Designing a minibinder against a SUKH-4 family immunity protein

The target is a SUKH-4 family immunity protein from Streptomycetaceae.

Target sequence: MFRFEQRAVARQGVPEQVAQVLMWVGLPREFAPFFWAQAQEGRPIPTLAELAAERGLPPGPDFGGYLVLGNDYGRQLCVQYGTAAVVAVDVENPAEPPRFVNSGVPEFAACLAALARMWHLRHGLNPEQAGRWTTDFQAQLLAVDPAAVHTPESWWAVLVEQLWDGLL

Starting binder: MSRELSDDEKDYFAYQLLYRYLKRNGKESPEELFGSRETMREIASRAFELYDEEGMLKDRAVEIAREEFR

Predicted starting complex, target first:
């Protein structure tokens, strides 16, 4: 578990409440395949616009308001400045709307922690056991952040759908 | 071609990289779209290789990988 350093979040334009939450909340550096934290080794964490520029990609119009927490190899998980919500954004498809993740970073960290506690029990289950496992996990997501599973397009809802389908 | 994906990574990436096709085509599973879970994993691994190692954009990597495994 790590917390973002003050110098990593002390940059022009970051709302103070977002910066404070990032310094207080612990996140895993790596939880494959779900989350890989943004490297920060003495550098400010990038906005999504800066990340797009580094990759030679055209930024979307709102990318300057997303602070990159990490990724799942497909999307960048970001804090949205205006709402403090966590969203997953495909940096390669700027016209695609952000996928909601969590109401805030504390909720994201708690949901990741719930998954991490349960993940080692997932493998080797028969279908009935896998169903109970998935039901228990959904209950924890709902208890932490009902918004995380409110719509079928949210990041957590897609993961839960994959688990119900037996494809993870 | 340096990184070997775990089965969990293959399964996650397959679903996440191919999610657009699943939802757009009304399919309930990758098996319905690709014929088998093993084929889905092979497509995902190849797409990830094109994306991660050769710097190809994800949509293009998926398109090429699907064509190679038709």
């Amino acid at each position: 578990m790590f917390r973002f350093e003050q110098r990593a979040v002390a940059r022009q334009g970051v709302p103070e409440q977002v910066a404070q939450v990032l310094m207080w909340v612990g996140l895993p550096r790596e939880f494959a395949p779900f989350f890989w934290a943004q490297a920060q080794e003495g550098r400010p964490i990038p906005t999504l616009a800066e990340l797009a520029a580094e990759r030679g990609l055209p930024p979307g119009p709102d990318f300057g308001g997303y602070l990159v927490l990490g990724n799942d190899y497909g999307r960048q998980l970001c804090v949205q400045y205006g709402t403090a919500a966590v969203v997953a954004v495909d940096v390669e498809n700027p016209a695609e709307p952000p996928r909601f993740v969590n109401s805030g970073v504390p909720e994201f960290a708690a949901c990741l922690a719930a998954l991490a506690r349960m993940w080692h029990l997932r493998h080797g289950l028969n279908p009935e056991q896998a169903g109970r496992w998935t039901t228990d996990f959904q209950a924890q997501l709902l208890a932490v952040d009902p918004a995380a599973v409110h719509t079928p397009e949210s990041w957590w809802a897609v993961l839960v759908e994959q688990l119900w389908d037996g494809l993870l | 071609m340096s990184r070997e994906l775990s089965d969990d990574e293959k399964d996650y990436f397959a679903y996440q990289l191919l999610y657009r096709y699943l939802k757009r085509n009304g399919k309930e599973s990758p098996e319905e779209l690709f014929g088998s879970r093993e084929t889905m994993r092979e497509i995902a691994s190849r797409a990830f290789e094109l994306y991660d190692e050769e710097g190809m954009l994800k949509d293009r990597a998926v398109e090429i990988a699907r064509e190679e495994f038709r």

Every structure and outcome here is a computed prediction, not an experimental measurement.

What happens when the starting binder takes the swaps E9K, E31K and K58E? It scores far below the start, which remains the incumbent, and has no reliable placement. Binder E9 originally touches target P33, E31 has no steady partner, and K58 bonds to the target's G74 backbone and pairs with D90 and E92. A glutamate facing those two acids may be repelled, though the trial does not isolate that swap.

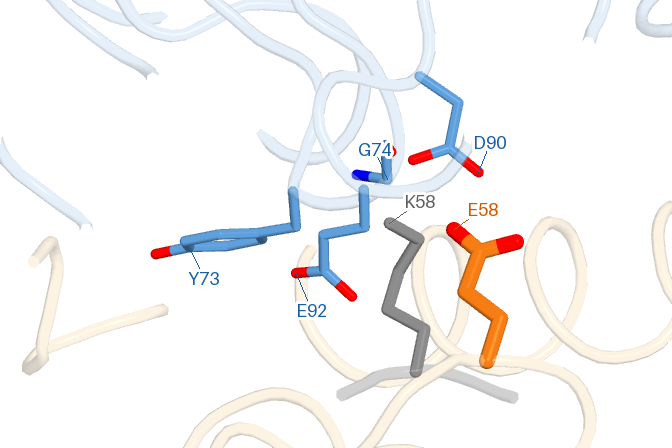
K58E overlaid on the earlier pose, with the old side chain gray, the new one orange and target Y73, G74, D90 and E92 blue. Dashes in these pictures mark polar contacts in a single prediction; the description keeps to bonds found in a majority of the models.

How do Y15I, Q16Y and Y19L fare in the binder's first helix? Computed binding goes down sharply. In the incumbent, both tyrosines rest on target V158, while Y15 hydrogen-bonds to target E161 and Q16 to target R99. The swaps remove both tyrosine rings and add bulk at position 16, but the variant's pose is too uncertain to show which matters.

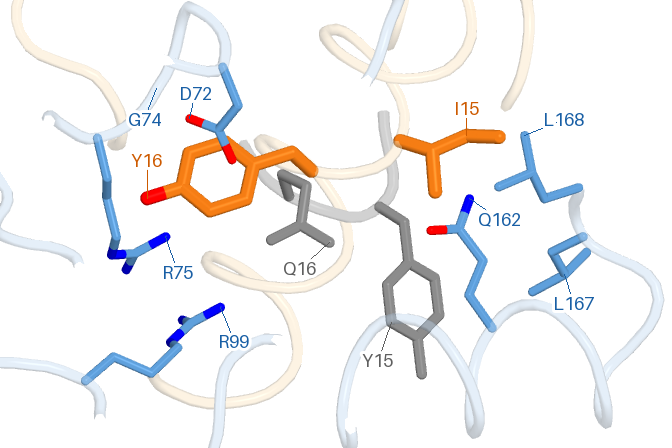
Y15I and Q16Y overlaid on the earlier pose, near target R99, Q162 and L167.

What if the binder moves a hydroxyl between neighbors, with Y12F and F13Y? This is predicted to be very damaging, and no trustworthy complex emerges. Binder Y12 sits among target P33, F34, L159 and L168 and hydrogen-bonds to D72. Phenylalanine cannot make that bond, a possible cost, although the hydroxyl added beside target Y73 could also interfere.

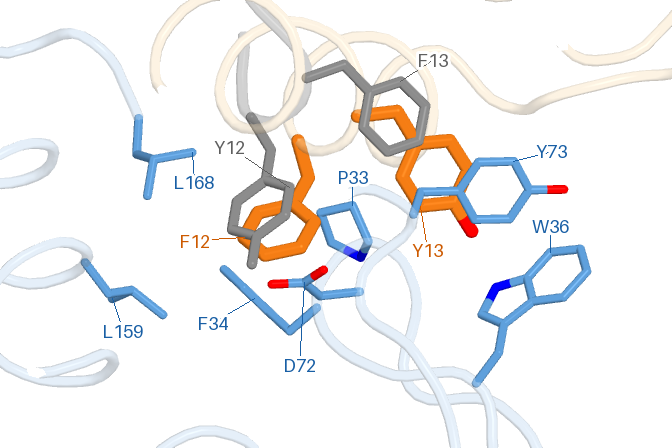
Y12F and F13Y among target P33, F34, D72 and Y73.

Does Y12F behave differently alongside R3E and E9M? It again scores far below the incumbent, with its position unresolved. Besides losing the Y12 hydroxyl, the binder gives up the loop arginine that bonds to target Y73 and alters its contact with target P33. Both Y12F variants do poorly, but neither tests it alone.

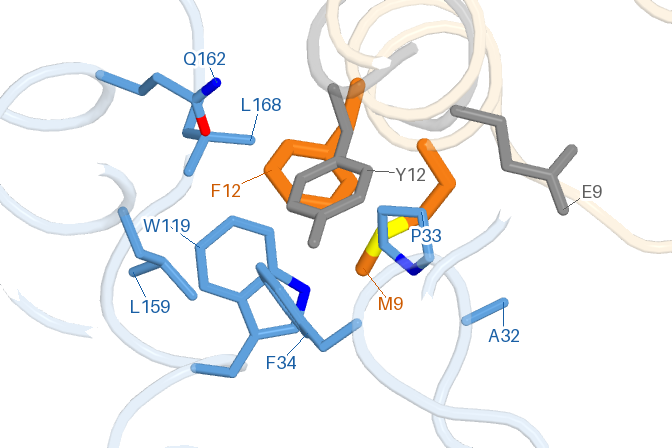
Y12F and E9M with target P33, F34, L159 and L168.

What comes of the smaller side chains in F13L and Q16N? They are expected to hurt greatly, and no clear pose results. Binder F13 lies against target Y73, and Q16 reaches target R99. Asparagine keeps the amide but is one carbon shorter, so it may fall short of a polar partner.

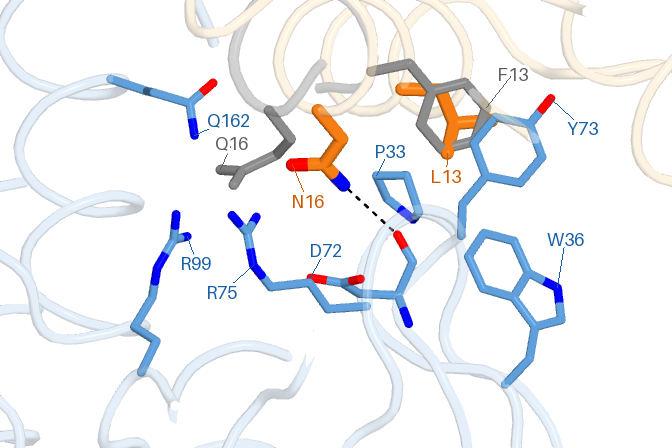
Q16N and F13L with target Y73, R99 and Q162.

And the combination of D8Q, Y15M and D59N? Computed binding drops steeply, leaving the new contacts unknown. Before the swaps, binder D8 hydrogen-bonds to target H123, Y15 spreads across target V158, E161, Q162 and L167, and D59 only grazes target N93. Two charges and a ring disappear together, so the cause stays open.

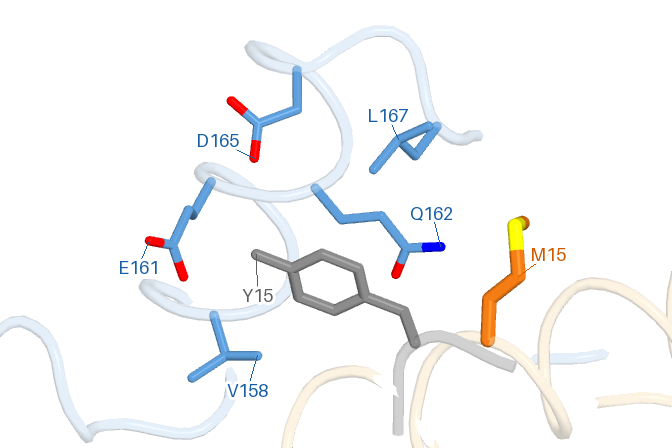
Y15M overlaid on the earlier pose, near target V158, E161 and L167.

How does the binder respond to F13R, K23R and F48M? The set is predicted to be highly damaging, with no dependable docking. Binder F13 and F48 meet target Y73 from the first and third helices, and replacing both rings, one with a charge, plausibly spoils that nonpolar contact. K23R at least keeps the charge that pairs with target E161.

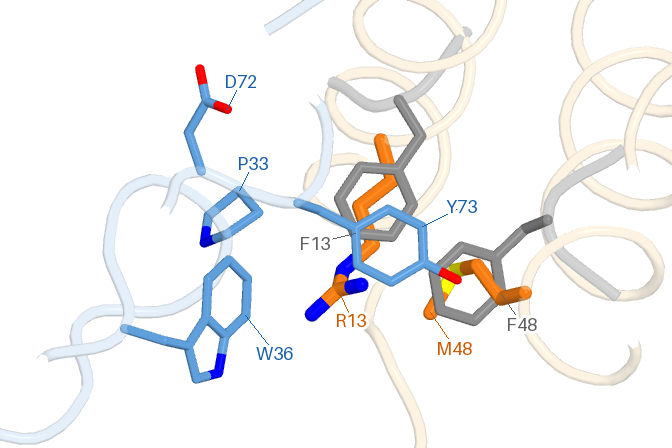
F13R and F48M with target P33, W36 and Y73.

What do D8E and F13L do as a pair? They score far below the incumbent, and the binder cannot be placed with confidence. The acid that bonds to target H123 grows longer, while the residue against target Y73 stays hydrophobic but loses its ring. The old contacts do not readily explain so large a fall.

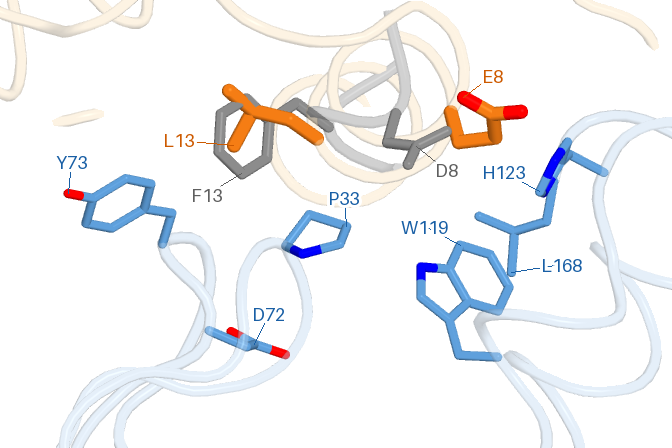
D8E and F13L with target P33, Y73 and H123.

Where do F13D, F48L and L57K lead? Computed binding goes far down, with no settled arrangement. The binder again loses both rings beside target Y73, and aspartate may be costly to shield from water there. Lysine at loop position 57 could in principle pair with target E92, which L57 touches, but no such pairing is established.

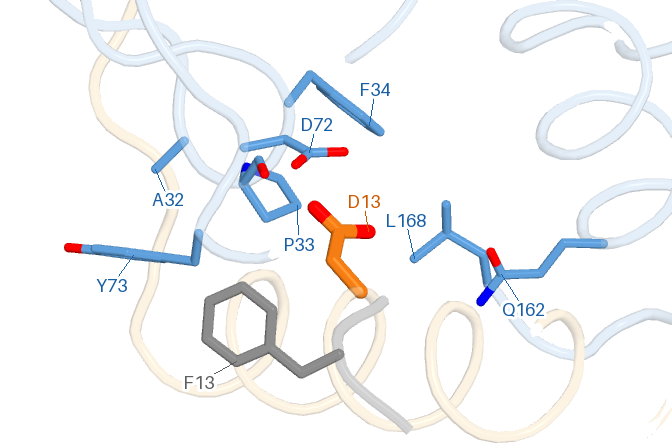
F13D overlaid on the earlier pose, near target P33, D72 and Y73.

What is the effect of Y15H with R20Y? This trial scores below the incumbent. Binder H15 retains only target L167 from the tyrosine's broad footprint, while Y20 leans on target R75 and R99, where R20 merely brushed N93 and E96. The binder shifts, gaining a salt bridge from R3 to target E30 but losing D11's contacts with target Q162 and L168. The gains apparently do not cover the losses.

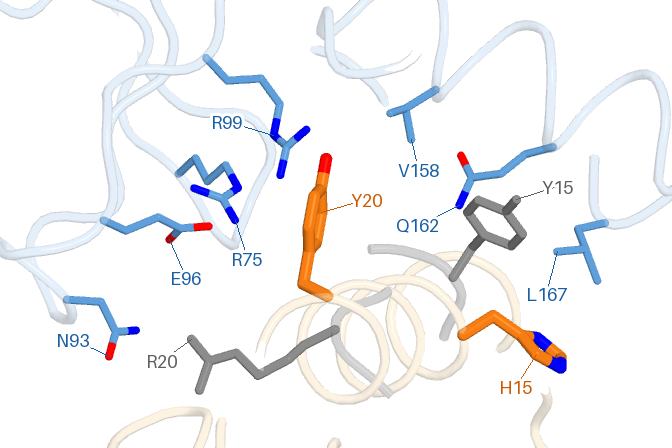
Y15H and R20Y with target R75, R99 and L167.

How about E9D, F48E and Y51H? Together they are expected to hurt badly, and the pose becomes uncertain. Binder E9 touches target P33, F48 meets target Y73, and Y51 bonds to target E92 and the Y73 backbone. Putting a charge in place of the F48 ring is one plausible cost.

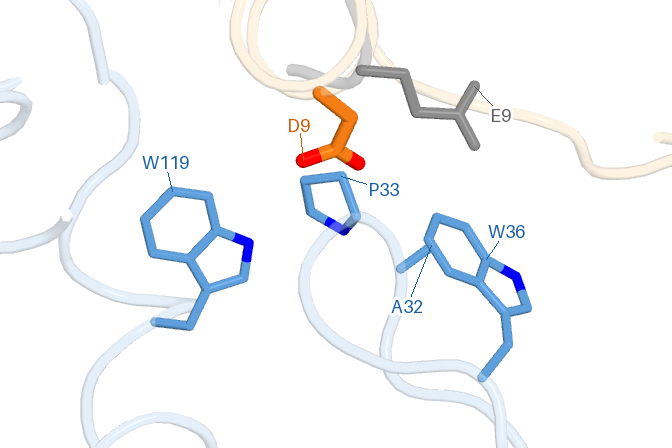
E9D with target A32, P33, W36 and W119.

What follows from R3A and F48Y? The variant lands far below the incumbent and lacks a credible placement. Both original binder residues contact target Y73. Alanine cannot supply arginine's hydrogen bond, and tyrosine adds a hydroxyl that needs room and a partner, so either swap might contribute.

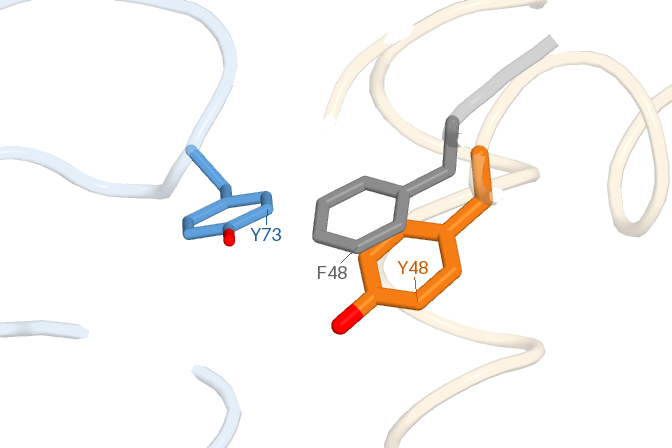
F48Y beside target Y73.

Suppose the first helix takes E9L and Q16D instead? The pair is predicted to be severely damaging, with no reliable contacts to inspect. Leucine seems compatible with target P33, and aspartate might attract target R99, the partner of binder Q16. However, aspartate is shorter than glutamine and lacks its hydrogen-bond donor, which may matter more.

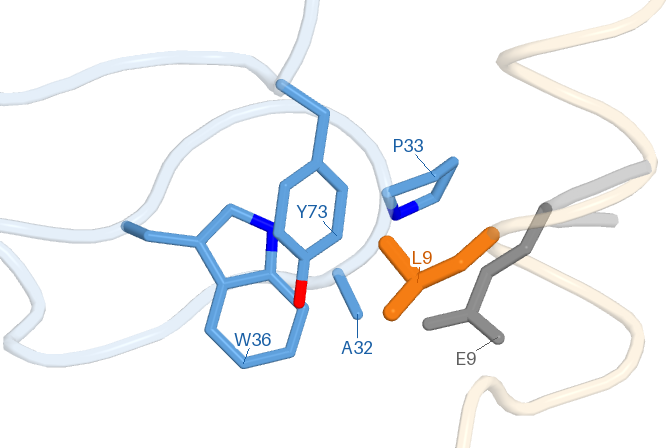
E9L overlaid on the earlier pose, near target A32, P33 and W36.

What results from joining D8E, Y15M and Q16H? Computed binding falls a long way, and no convincing complex forms. The swaps alter the binder's hydrogen-bonding partners for target H123, E161 and R99, respectively. Every replacement of Q16 so far accompanies a large loss, though always with other swaps.

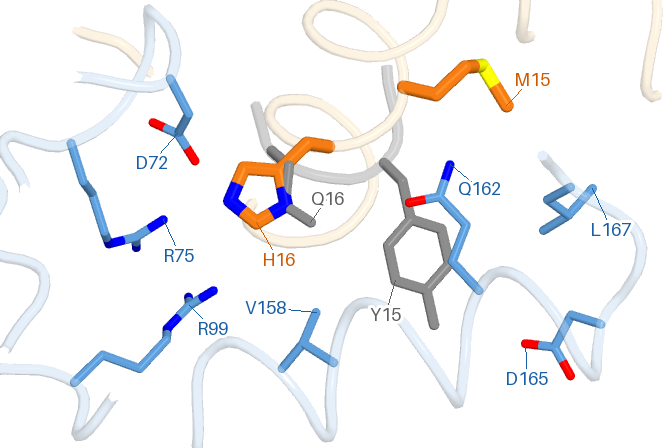
Y15M and Q16H overlaid on the earlier pose, near target R99, V158 and Q162.

How do D8E and F13L fare with M40V? The trio scores above the incumbent and replaces it. Binder E8 lets go of target H123, and L13 touches target P33 as well as Y73. In the shifted pose, binder Y12 bonds to target Q162 and leaves F34, R20 pairs with target D72, and D11 loses target Q162 and L168.

Since D8E and F13L alone score far lower, M40V makes the difference in this background. Neither M40 nor V40 steadily touches the target here, so direct contacts do not explain it. Valine may change how the third helix settles within the binder.

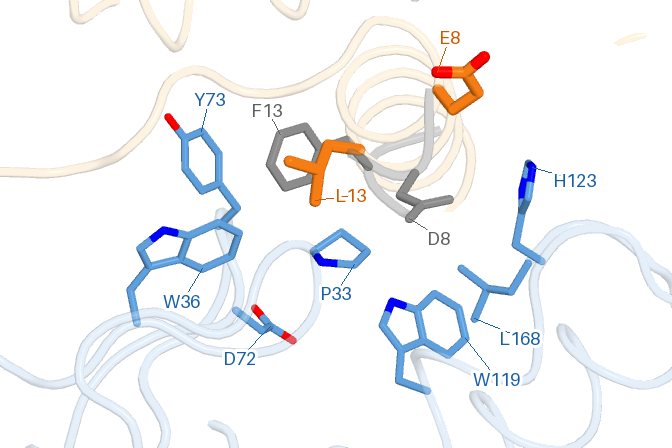
F13L and D8E with target P33, Y73 and H123.

With those three swaps carried forward, what do K23R, E28S and E42N do? They are expected to hurt a great deal, leaving the pose unresolved. None of these binder positions has a steady target partner in the new incumbent, so contacts offer no explanation. Removing two acids might disturb the binder's own fold or charge balance.

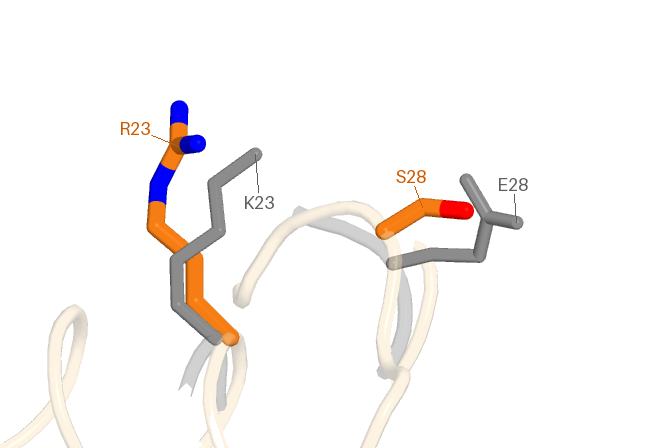
K23R and E28S overlaid on the earlier pose, with no target residue close enough to draw.

What changes with L13A, R20S and D52N? Computed binding goes down heavily. Binder A13 keeps target Y73 but loses P33. S20 hydrogen-bonds to target D90 and N93 in place of arginine's salt bridge to D72, and N52 loses the aspartate's bond to target Y73. The binder also shifts, breaking the bonds from its Y12 and Q16 to target Q162. The new polar contacts seem a poor exchange.

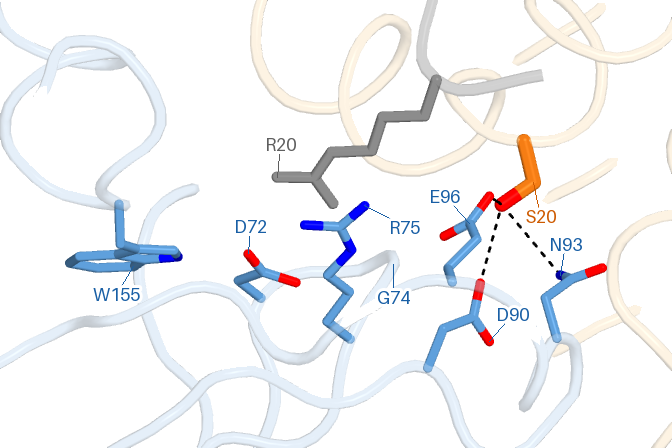
R20S with target D72, R75, D90 and N93.

Where do Y15L and E31R leave the design? The pair is predicted to be advantageous, and both swaps enter the incumbent. Binder Y15 by now touches only target L167, whereas L15 reaches L167 and L168, a good match of nonpolar surfaces. In the second helix, R31 lies against target D165 and bonds to its backbone, where E31 had no steady contact; a positive charge probably suits that acidic neighbor better. The pose shifts, returning binder Y12 from target Q162 to F34. Neither swap can be credited alone.

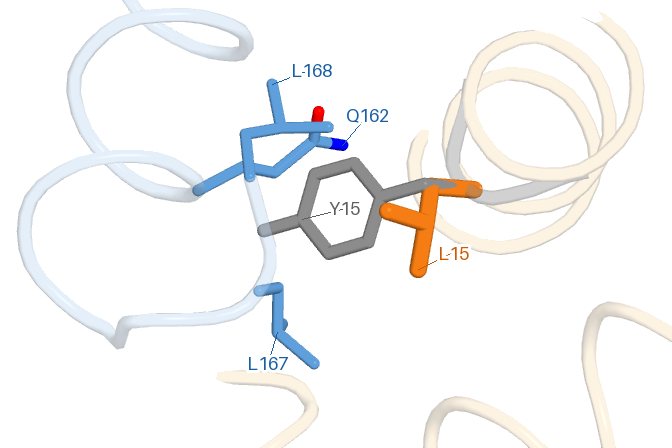
Y15L with target Q162, L167 and L168, the old binder overlaid on the new pose.

What do Y19E, K23R and I64V bring? The variant scores far below the incumbent. Binder E19 gains a salt bridge to target R99 and keeps V158, but gives up the tyrosine's contacts with E161, Q162 and L167. Binder R23 still pairs with target E161 yet sits near the like charge of target R99, while position 64 has no steady contact either way. Binder R20 also loses target D72. Lost packing and repulsion plausibly outweigh the new bridge.

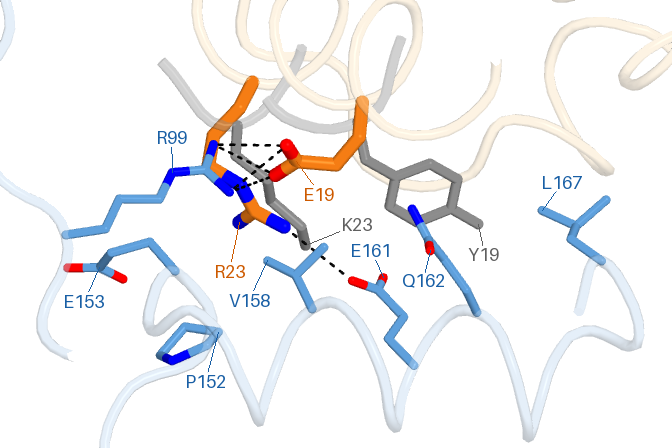
Y19E and K23R with target R99, V158, E161 and L167.

The best design overall carries D8E, F13L, Y15L, E31R and M40V. It scores far above the start and has a confidently predicted interface.

Final binder: MSRELSDEEKDYLALQLLYRYLKRNGKESPRELFGSRETVREIASRAFELYDEEGMLKDRAVEIAREEFR

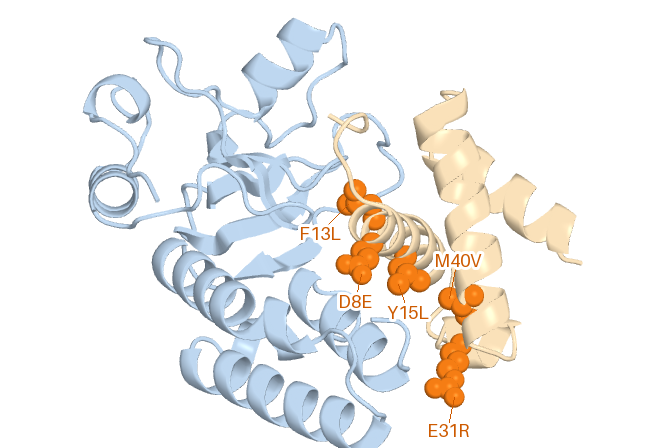
The final complex, with the target pale blue, the binder pale orange and side chains that differ from the start as orange spheres.

What does this target want from a binder? The predictions favor a first helix with a nonpolar face: Y12 against target P33, F34, L159 and L168, L13 against P33 and Y73, L15 against L167 and L168, and Y19 across V158 and L167. The binder's third helix adds F48 and D52 at target Y73, and V40, which in the final pose reaches target L167.

Around that face, the favored design uses long polar side chains. Binder Q16 bonds to target Q162, while binder R20, K23, R24 and K58 pair with target D72, E161, E96 and D90, respectively, and binder R31 meets the target's D165 backbone.

The predictions argue against charges at binder positions 13, 19 and 48, reversing K58, shortening R20, or replacing Y12 or Q16, though each warning rests on combined swaps. Even conservative swaps are best judged in context, because a residue with no steady target contact can reverse their predicted outcome.